# Editing a nanobody against a Parasphingopyxis DUF4878 protein

The starting design was a nanobody modelled against the helices and strands of a DUF4878 domain-containing protein from Parasphingopyxis.

Target: MKSLFKFFAPVLFAVAAACSGGGGGGPGDVVEDFNMALAEGDVDAAIEHIQPSQRDAVRPKLEMVAPMAASQLEAQGGIDSIEVTNEEISEDGNTATVSYTVTFGNGETSEDQDTLTMVDGTWYVGMEG

Starting nanobody: QVQLVESGGGLVQAGGSLRLSCAASGFTFYLITTHWYRQAPGKEREWVAAISSDGGRTHYADSVKGRFTISRDNAKNTVYLQMNSLKPEDTAVYYCNVFAYKLPGSFDDYWGQGTQVTVSS

Modelled complex:
Amino acid sequence: MKSLFKFFAPVLFAVAAACSGGGGGGPGDVVEDFNMALAEGDVDAAIEHIQPSQRDAVRPKLEMVAPMAASQLEAQGGIDSIEVTNEEISEDGNTATVSYTVTFGNGETSEDQDTLTMVDGTWYVGMEG
Amino acid sequence: QVQLVESGGGLVQAGGSLRLSCAASGFTFYLITTHWYRQAPGKEREWVAAISSDGGRTHYADSVKGRFTISRDNAKNTVYLQMNSLKPEDTAVYYCNVFAYKLPGSFDDYWGQGTQVTVSS
Repeated sequence: MKSLFKFFAPVLFAVAAACSGGGGGGPGDVVEDFNMALAEGDVDAAIEHIQPSQRDAVRPKLEMVAPMAASQLEAQGGIDSIEVTNEEISEDGNTATVSYTVTFGNGETSEDQDTLTMVDGTWYVGMEG
Repeated sequence: QVQLVESGGGLVQAGGSLRLSCAASGFTFYLITTHWYRQAPGKEREWVAAISSDGGRTHYADSVKGRFTISRDNAKNTVYLQMNSLKPEDTAVYYCNVFAYKLPGSFDDYWGQGTQVTVSS
């Protein structure tokens, strides 16, 4: 077999670039929206990304941390960007892990990972009370 | 590694007082808030009180406001829940929870094993 045919190995799998994290609708979007809401101190917006059955137990956690997060972020120049670098969805489609990089207004970066749960067709951040 | 150890639970008559302790270790570089939750038999776990890591902000559930006081001793990495004017409905397992938020992005929850509080009438 000529070397030309070695590339018939389906580089079509690279078209599964649709499988790479990259900001499509899904768990990555939820992570971005949740973290932006919390960074703005907007607990009412952030709590919408917590599954309904957990909201009463989780809301006090968000209310306690949101002013601290917002104040600390202001000192760093706010969030310049959040870039999703990977999304992994479990085989059964019910959990996801999102990796991302945050760039602050002062130029510093932070890398982290969140886990999400699918409930009734909607992705939620996996925070419980 | 993070460790949380609750203590101070016990049996007390209505109107009495108890002080719960939560000793924590192993935290670095997080926005940390400490919470007390409680779970009565047959009920869902409910939030009771919270304190910020610098001790400057405290919050209470309406059902305990005015009777319970949360405080901390940062030299000992210990959070206290002073429970006064105890009622039979305060009977529950009390859990210490540390909510550690990395800014912005990820969070971790740490839970103690719980300490039983029983208030007899």

Numbering runs sequentially along each chain. The nanobody's CDR1 and CDR2 loops rested on the target helix carrying Met64 and Met68, while CDR3 stretched from that helix to target Asn35, Asp112 and Met127. All structures and binding outcomes here came from computation, with nothing measured at the bench.

1. Leu103Tyr with Phe107Ser was predicted to be deleterious. In CDR3, Leu103 had lain against target Ala69, Gln72 and Leu73, whereas tyrosine turned to the target's Phe104 and Ser110. Phe107 had covered target Val125 and Met127, and serine only grazed the latter. Either loss of nonpolar contact could have mattered, and the start remained the working design.

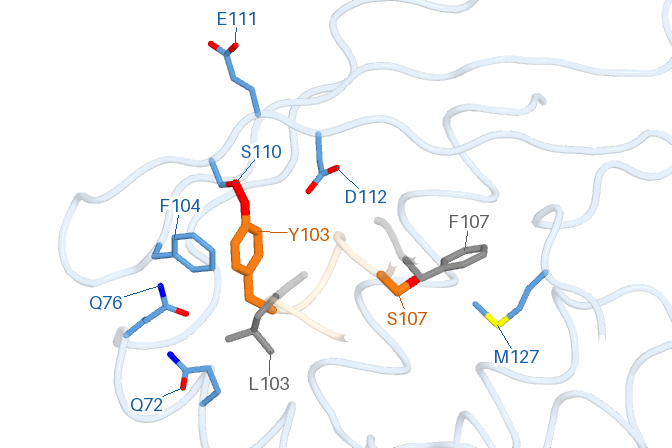
Leu103Tyr and Phe107Ser near target Gln72, Phe104 and Met127, with old side chains gray, new ones orange and target residues blue. Throughout, dashed lines are the polar contacts of just the one model drawn; a bond that most other predictions lack is treated as absent in the text.

2. The next step combined Ile32Thr, Gly56Ile and Phe107Ile, and was predicted to be beneficial. Isoleucine at 107 kept target Val125 and Met127 and added Phe34, suggesting a better fit to this hydrophobic patch. Binder positions 32 and 56 made little or no contact either way, though their share cannot be separated. All three edits entered the working design.

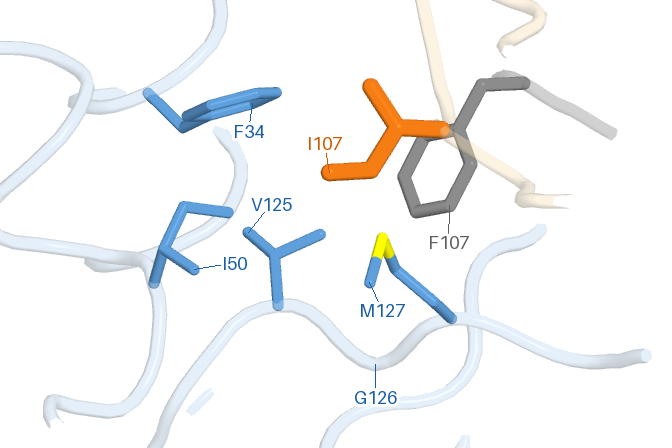
Phe107Ile beside target Phe34, Val125 and Met127.

3. Ser53Pro, Tyr101Lys and Gly105Asp were together predicted to be strongly deleterious. Tyr101 had touched target Leu38, Val65 and Ala69, and both it and the Gly105 backbone had hydrogen-bonded to target Asn35. Charges may have suited this largely nonpolar setting poorly, but the variant could not be placed reliably.

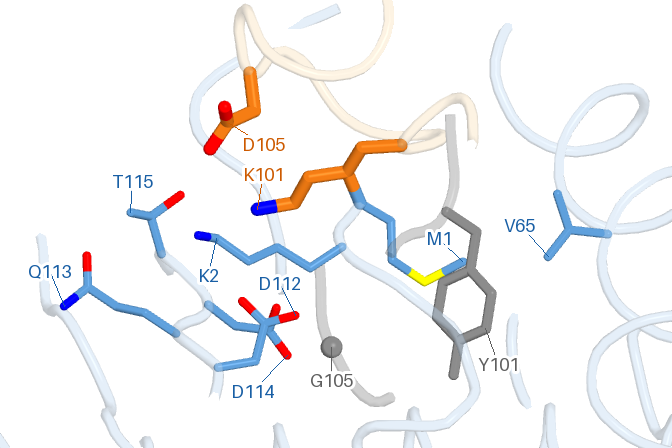
Tyr101Lys and Gly105Asp with target Val65, Asp112 and Asp114.

4. For Thr32Ser with Gly105Leu, the prediction was also strongly deleterious. No dependable binding arrangement emerged. Thr32 had only brushed target Met68, so the likelier cause was a bulky leucine where glycine had brought the backbone close to target Asn35.

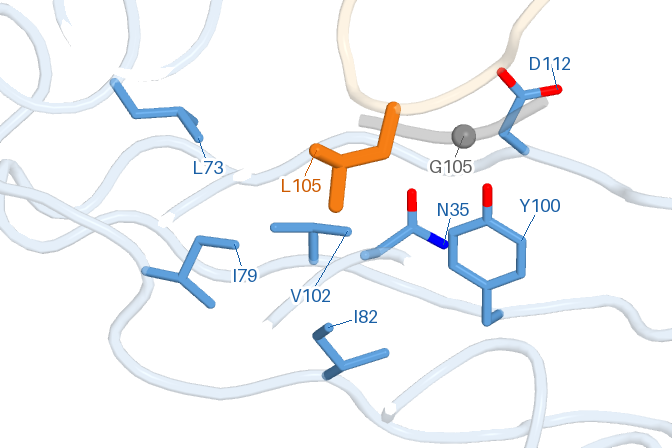
Gly105Leu with target Asn35, Tyr100 and Val102.

5. Asp54Glu and Ile107Thr were predicted to be deleterious as a pair. In CDR2, glutamate lost the aspartate's contact with target Met68. The smaller, polar threonine kept target Met127 but gave up Phe34 and Val125, apparently leaving that patch underfilled.

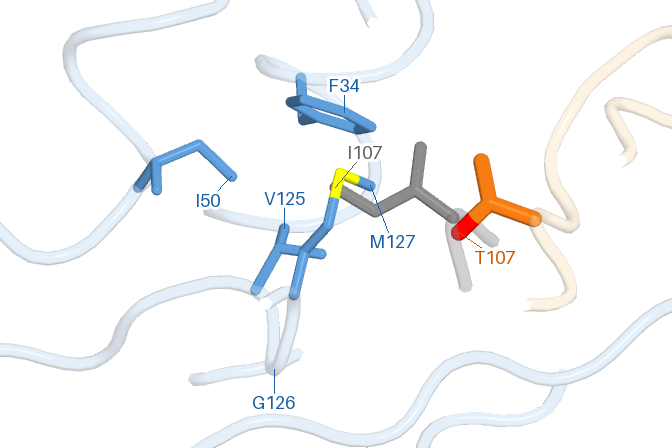
Ile107Thr beside target Phe34, Val125 and Met127.

6. Leu31Met with Ile107Val was predicted to be highly deleterious. Methionine in CDR1 kept target Met68 and Ala69 and added Gln72. Valine, one carbon shorter than isoleucine, retained only target Met127. Reach probably mattered at 107, although the contacts did not explain the size of the drop.

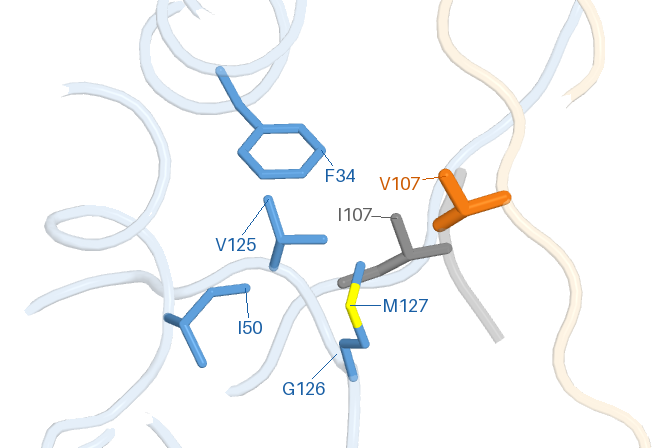
Ile107Val beside target Phe34, Val125 and Met127.

7. A step pairing Ser52Thr with Phe99Tyr was predicted to be strongly deleterious. Ser52 had met target Met68, and Phe99 had nestled against target Val58, Lys61 and Leu62. An added hydroxyl may have been hard to bury there, but the variant's placement was too uncertain to tell.

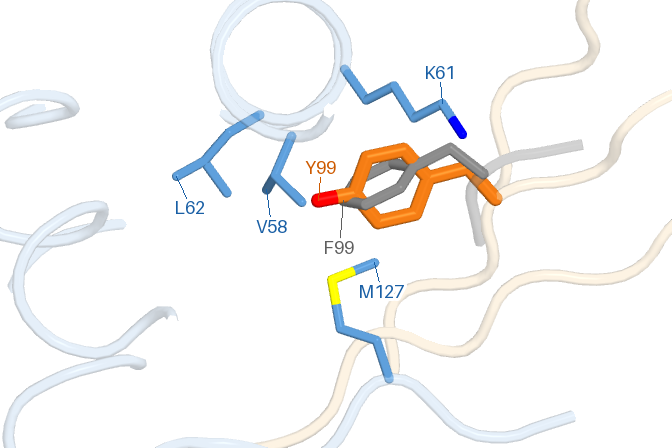
Phe99Tyr with target Val58, Lys61 and Leu62.

8. Ile56Leu with Lys102Arg was predicted to be roughly neutral. Binder position 56 still had no lasting contact, and arginine preserved the lysine's salt bridge to target Asp112, as its positive charge allowed. Neither edit was kept.

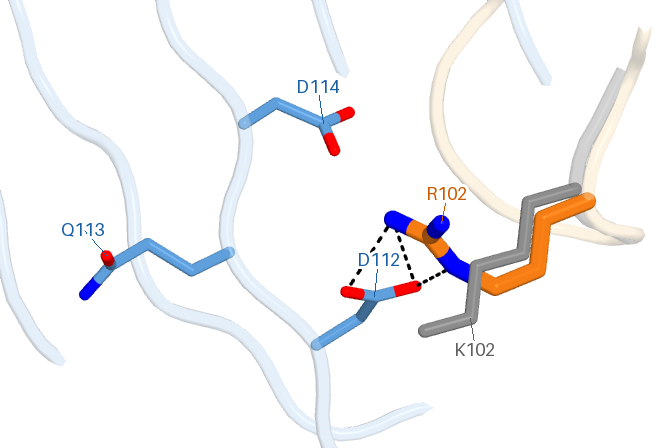
Lys102Arg near target Asp112, Gln113 and Asp114.

9. Leu31Met, Tyr101Trp and Ile107Leu were jointly predicted to be strongly deleterious. Methionine again added target Gln72. Tryptophan kept the bond to target Asn35 but traded Val65 for Ala39, and leucine held target Phe34 and Met127 while trading Val125 for Leu62. Elsewhere, binder Arg57 lost target Pro67. With so much contact preserved, the cause was unclear.

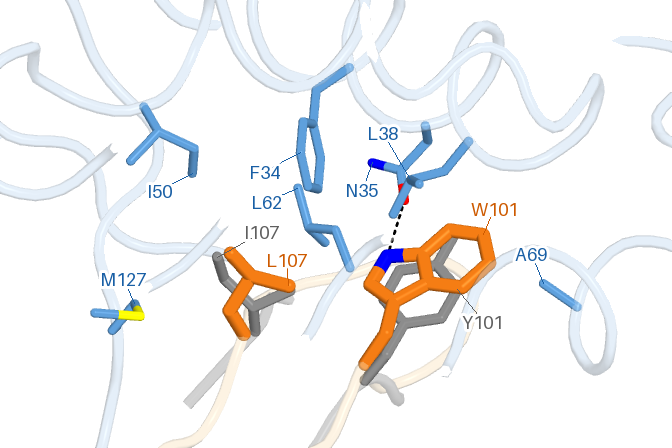
Tyr101Trp and Ile107Leu among target Phe34, Asn35, Leu38 and Met127.

10. Thr33Val with Asp108Gly was predicted to be beneficial. In CDR1, replacing a hydroxyl with a methyl kept target Met64 and added Val65, both nonpolar. Glycine gave up the aspartate's hydrogen bond to the backbone of target Glu128, but binder Ile107 gained a backbone bond to that residue and binder Tyr110 settled against it, perhaps through added flexibility. Both edits joined the working design.

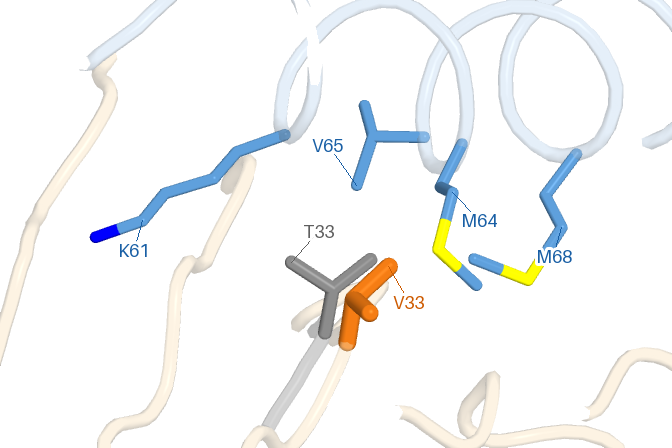
Thr33Val near target Met64, Val65 and Met68.

11. Thr58Ile and Pro104Gly were likewise predicted to be beneficial. Position 58 in CDR2 stayed off the target. Proline had touched target Val102 and Phe104 and made a backbone bond to Tyr100, whereas glycine only skimmed that surface. Binder Ser106 gained hydrogen bonds to target Asp112, while binder Lys102 exchanged its salt bridge for a bond to the backbone of target Glu111. A freer loop may have lain better along this strand. Both edits were carried forward.

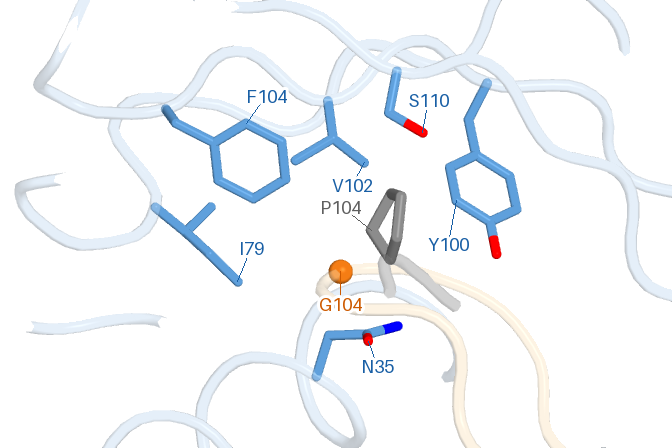
Pro104Gly near target Tyr100, Val102 and Phe104.

12. The combination of His35Gly, Gly105Arg and Ile107Lys was predicted to be severely deleterious. Removing the CDR1 histidine lost its contact with target Lys61. Arginine formed a salt bridge with target Asp112, but the backbone bond to target Asn35 disappeared. Lysine lost target Phe34 and hardly reached Met127, consistent with a charge being unwelcome on that patch.

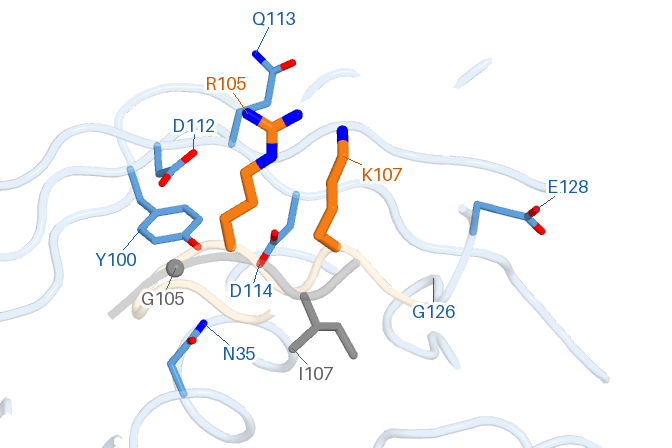
Ile107Lys and Gly105Arg with target Asn35, Asp112 and Glu128.

13. Asn97Phe, Gly104Leu and Ser106Glu were predicted to be strongly deleterious together. Asn97 had hydrogen-bonded to target Lys61, and Ser106 to target Asp112. A phenyl ring cannot replace the first bond, and glutamate might have repelled the aspartate, though no trustworthy pose was available to check.

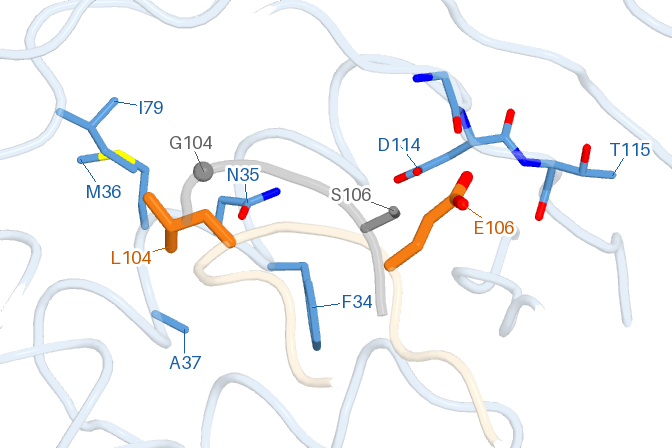
Gly104Leu and Ser106Glu, laid onto the earlier design's pose, near target Asn35, Ile79 and Asp114.

14. With Ser53Asp and Phe99Ile, the predicted effect was again strongly deleterious. Binder position 53 only grazed target Met68 before and after. Isoleucine kept target Lys61 but lost Val58, Leu62 and Val65, suggesting that it could not span the surface the ring had covered.

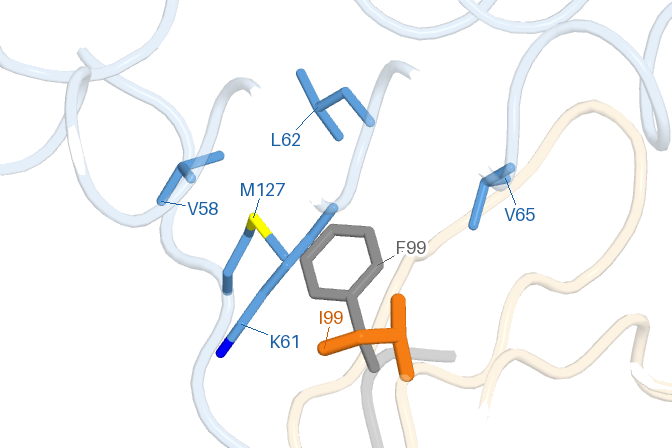
Phe99Ile with target Val58, Lys61, Leu62 and Val65.

15. Leu103Ser, Gly108Asp and Tyr110Phe were predicted to be deleterious. Serine gained hydrogen bonds to target Gln72 and Gln76 but lost the leucine's contact with Ala69. Tyr110 had bonded to target Glu128, whereas neither phenylalanine nor the restored aspartate held any stable contact. The new polar bonds apparently did not repay these losses.

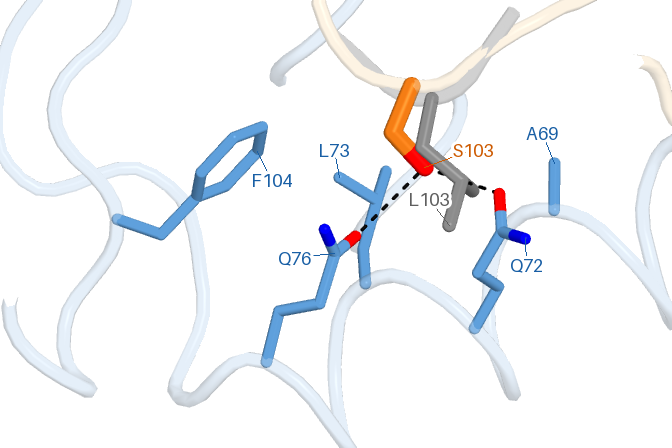
Leu103Ser near target Ala69, Gln72 and Gln76.

The best design was the working design from step 11, predicted to bind far better than the start. It carried Ile32Thr, Thr33Val, Gly56Ile, Thr58Ile, Pro104Gly, Phe107Ile and Asp108Gly.

Final nanobody: QVQLVESGGGLVQAGGSLRLSCAASGFTFYLTVTHWYRQAPGKEREWVAAISSDGIRIHYADSVKGRFTISRDNAKNTVYLQMNSLKPEDTAVYYCNVFAYKLGGSIGDYWGQGTQVTVSS

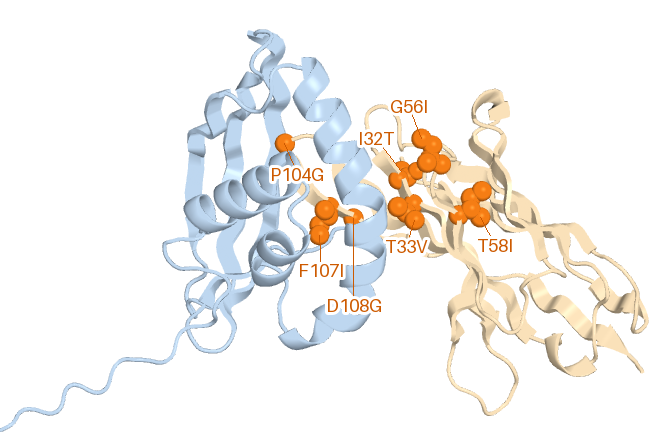
The final complex, with the target pale blue, the binder pale orange and side chains that differ from the start as orange spheres.

Because edits always came in groups, lessons about single positions are inferences. The predictions favored closely fitted hydrophobic side chains on the binder: Val33 and Phe99 around target Val65, Leu31 and Leu103 by target Ala69, and Ile107 against target Phe34 and Met127. They also favored hydrogen bonds from binder Asn97, Tyr101, Ser106 and Tyr110 to target Lys61, Asn35, Asp112 and Glu128, respectively, and glycines at CDR3 positions 104, 105 and 108. They disfavored designs with a side chain added at binder position 105, a small, polar or charged residue at 107, or a replacement for Phe99 or Tyr101, even another aromatic.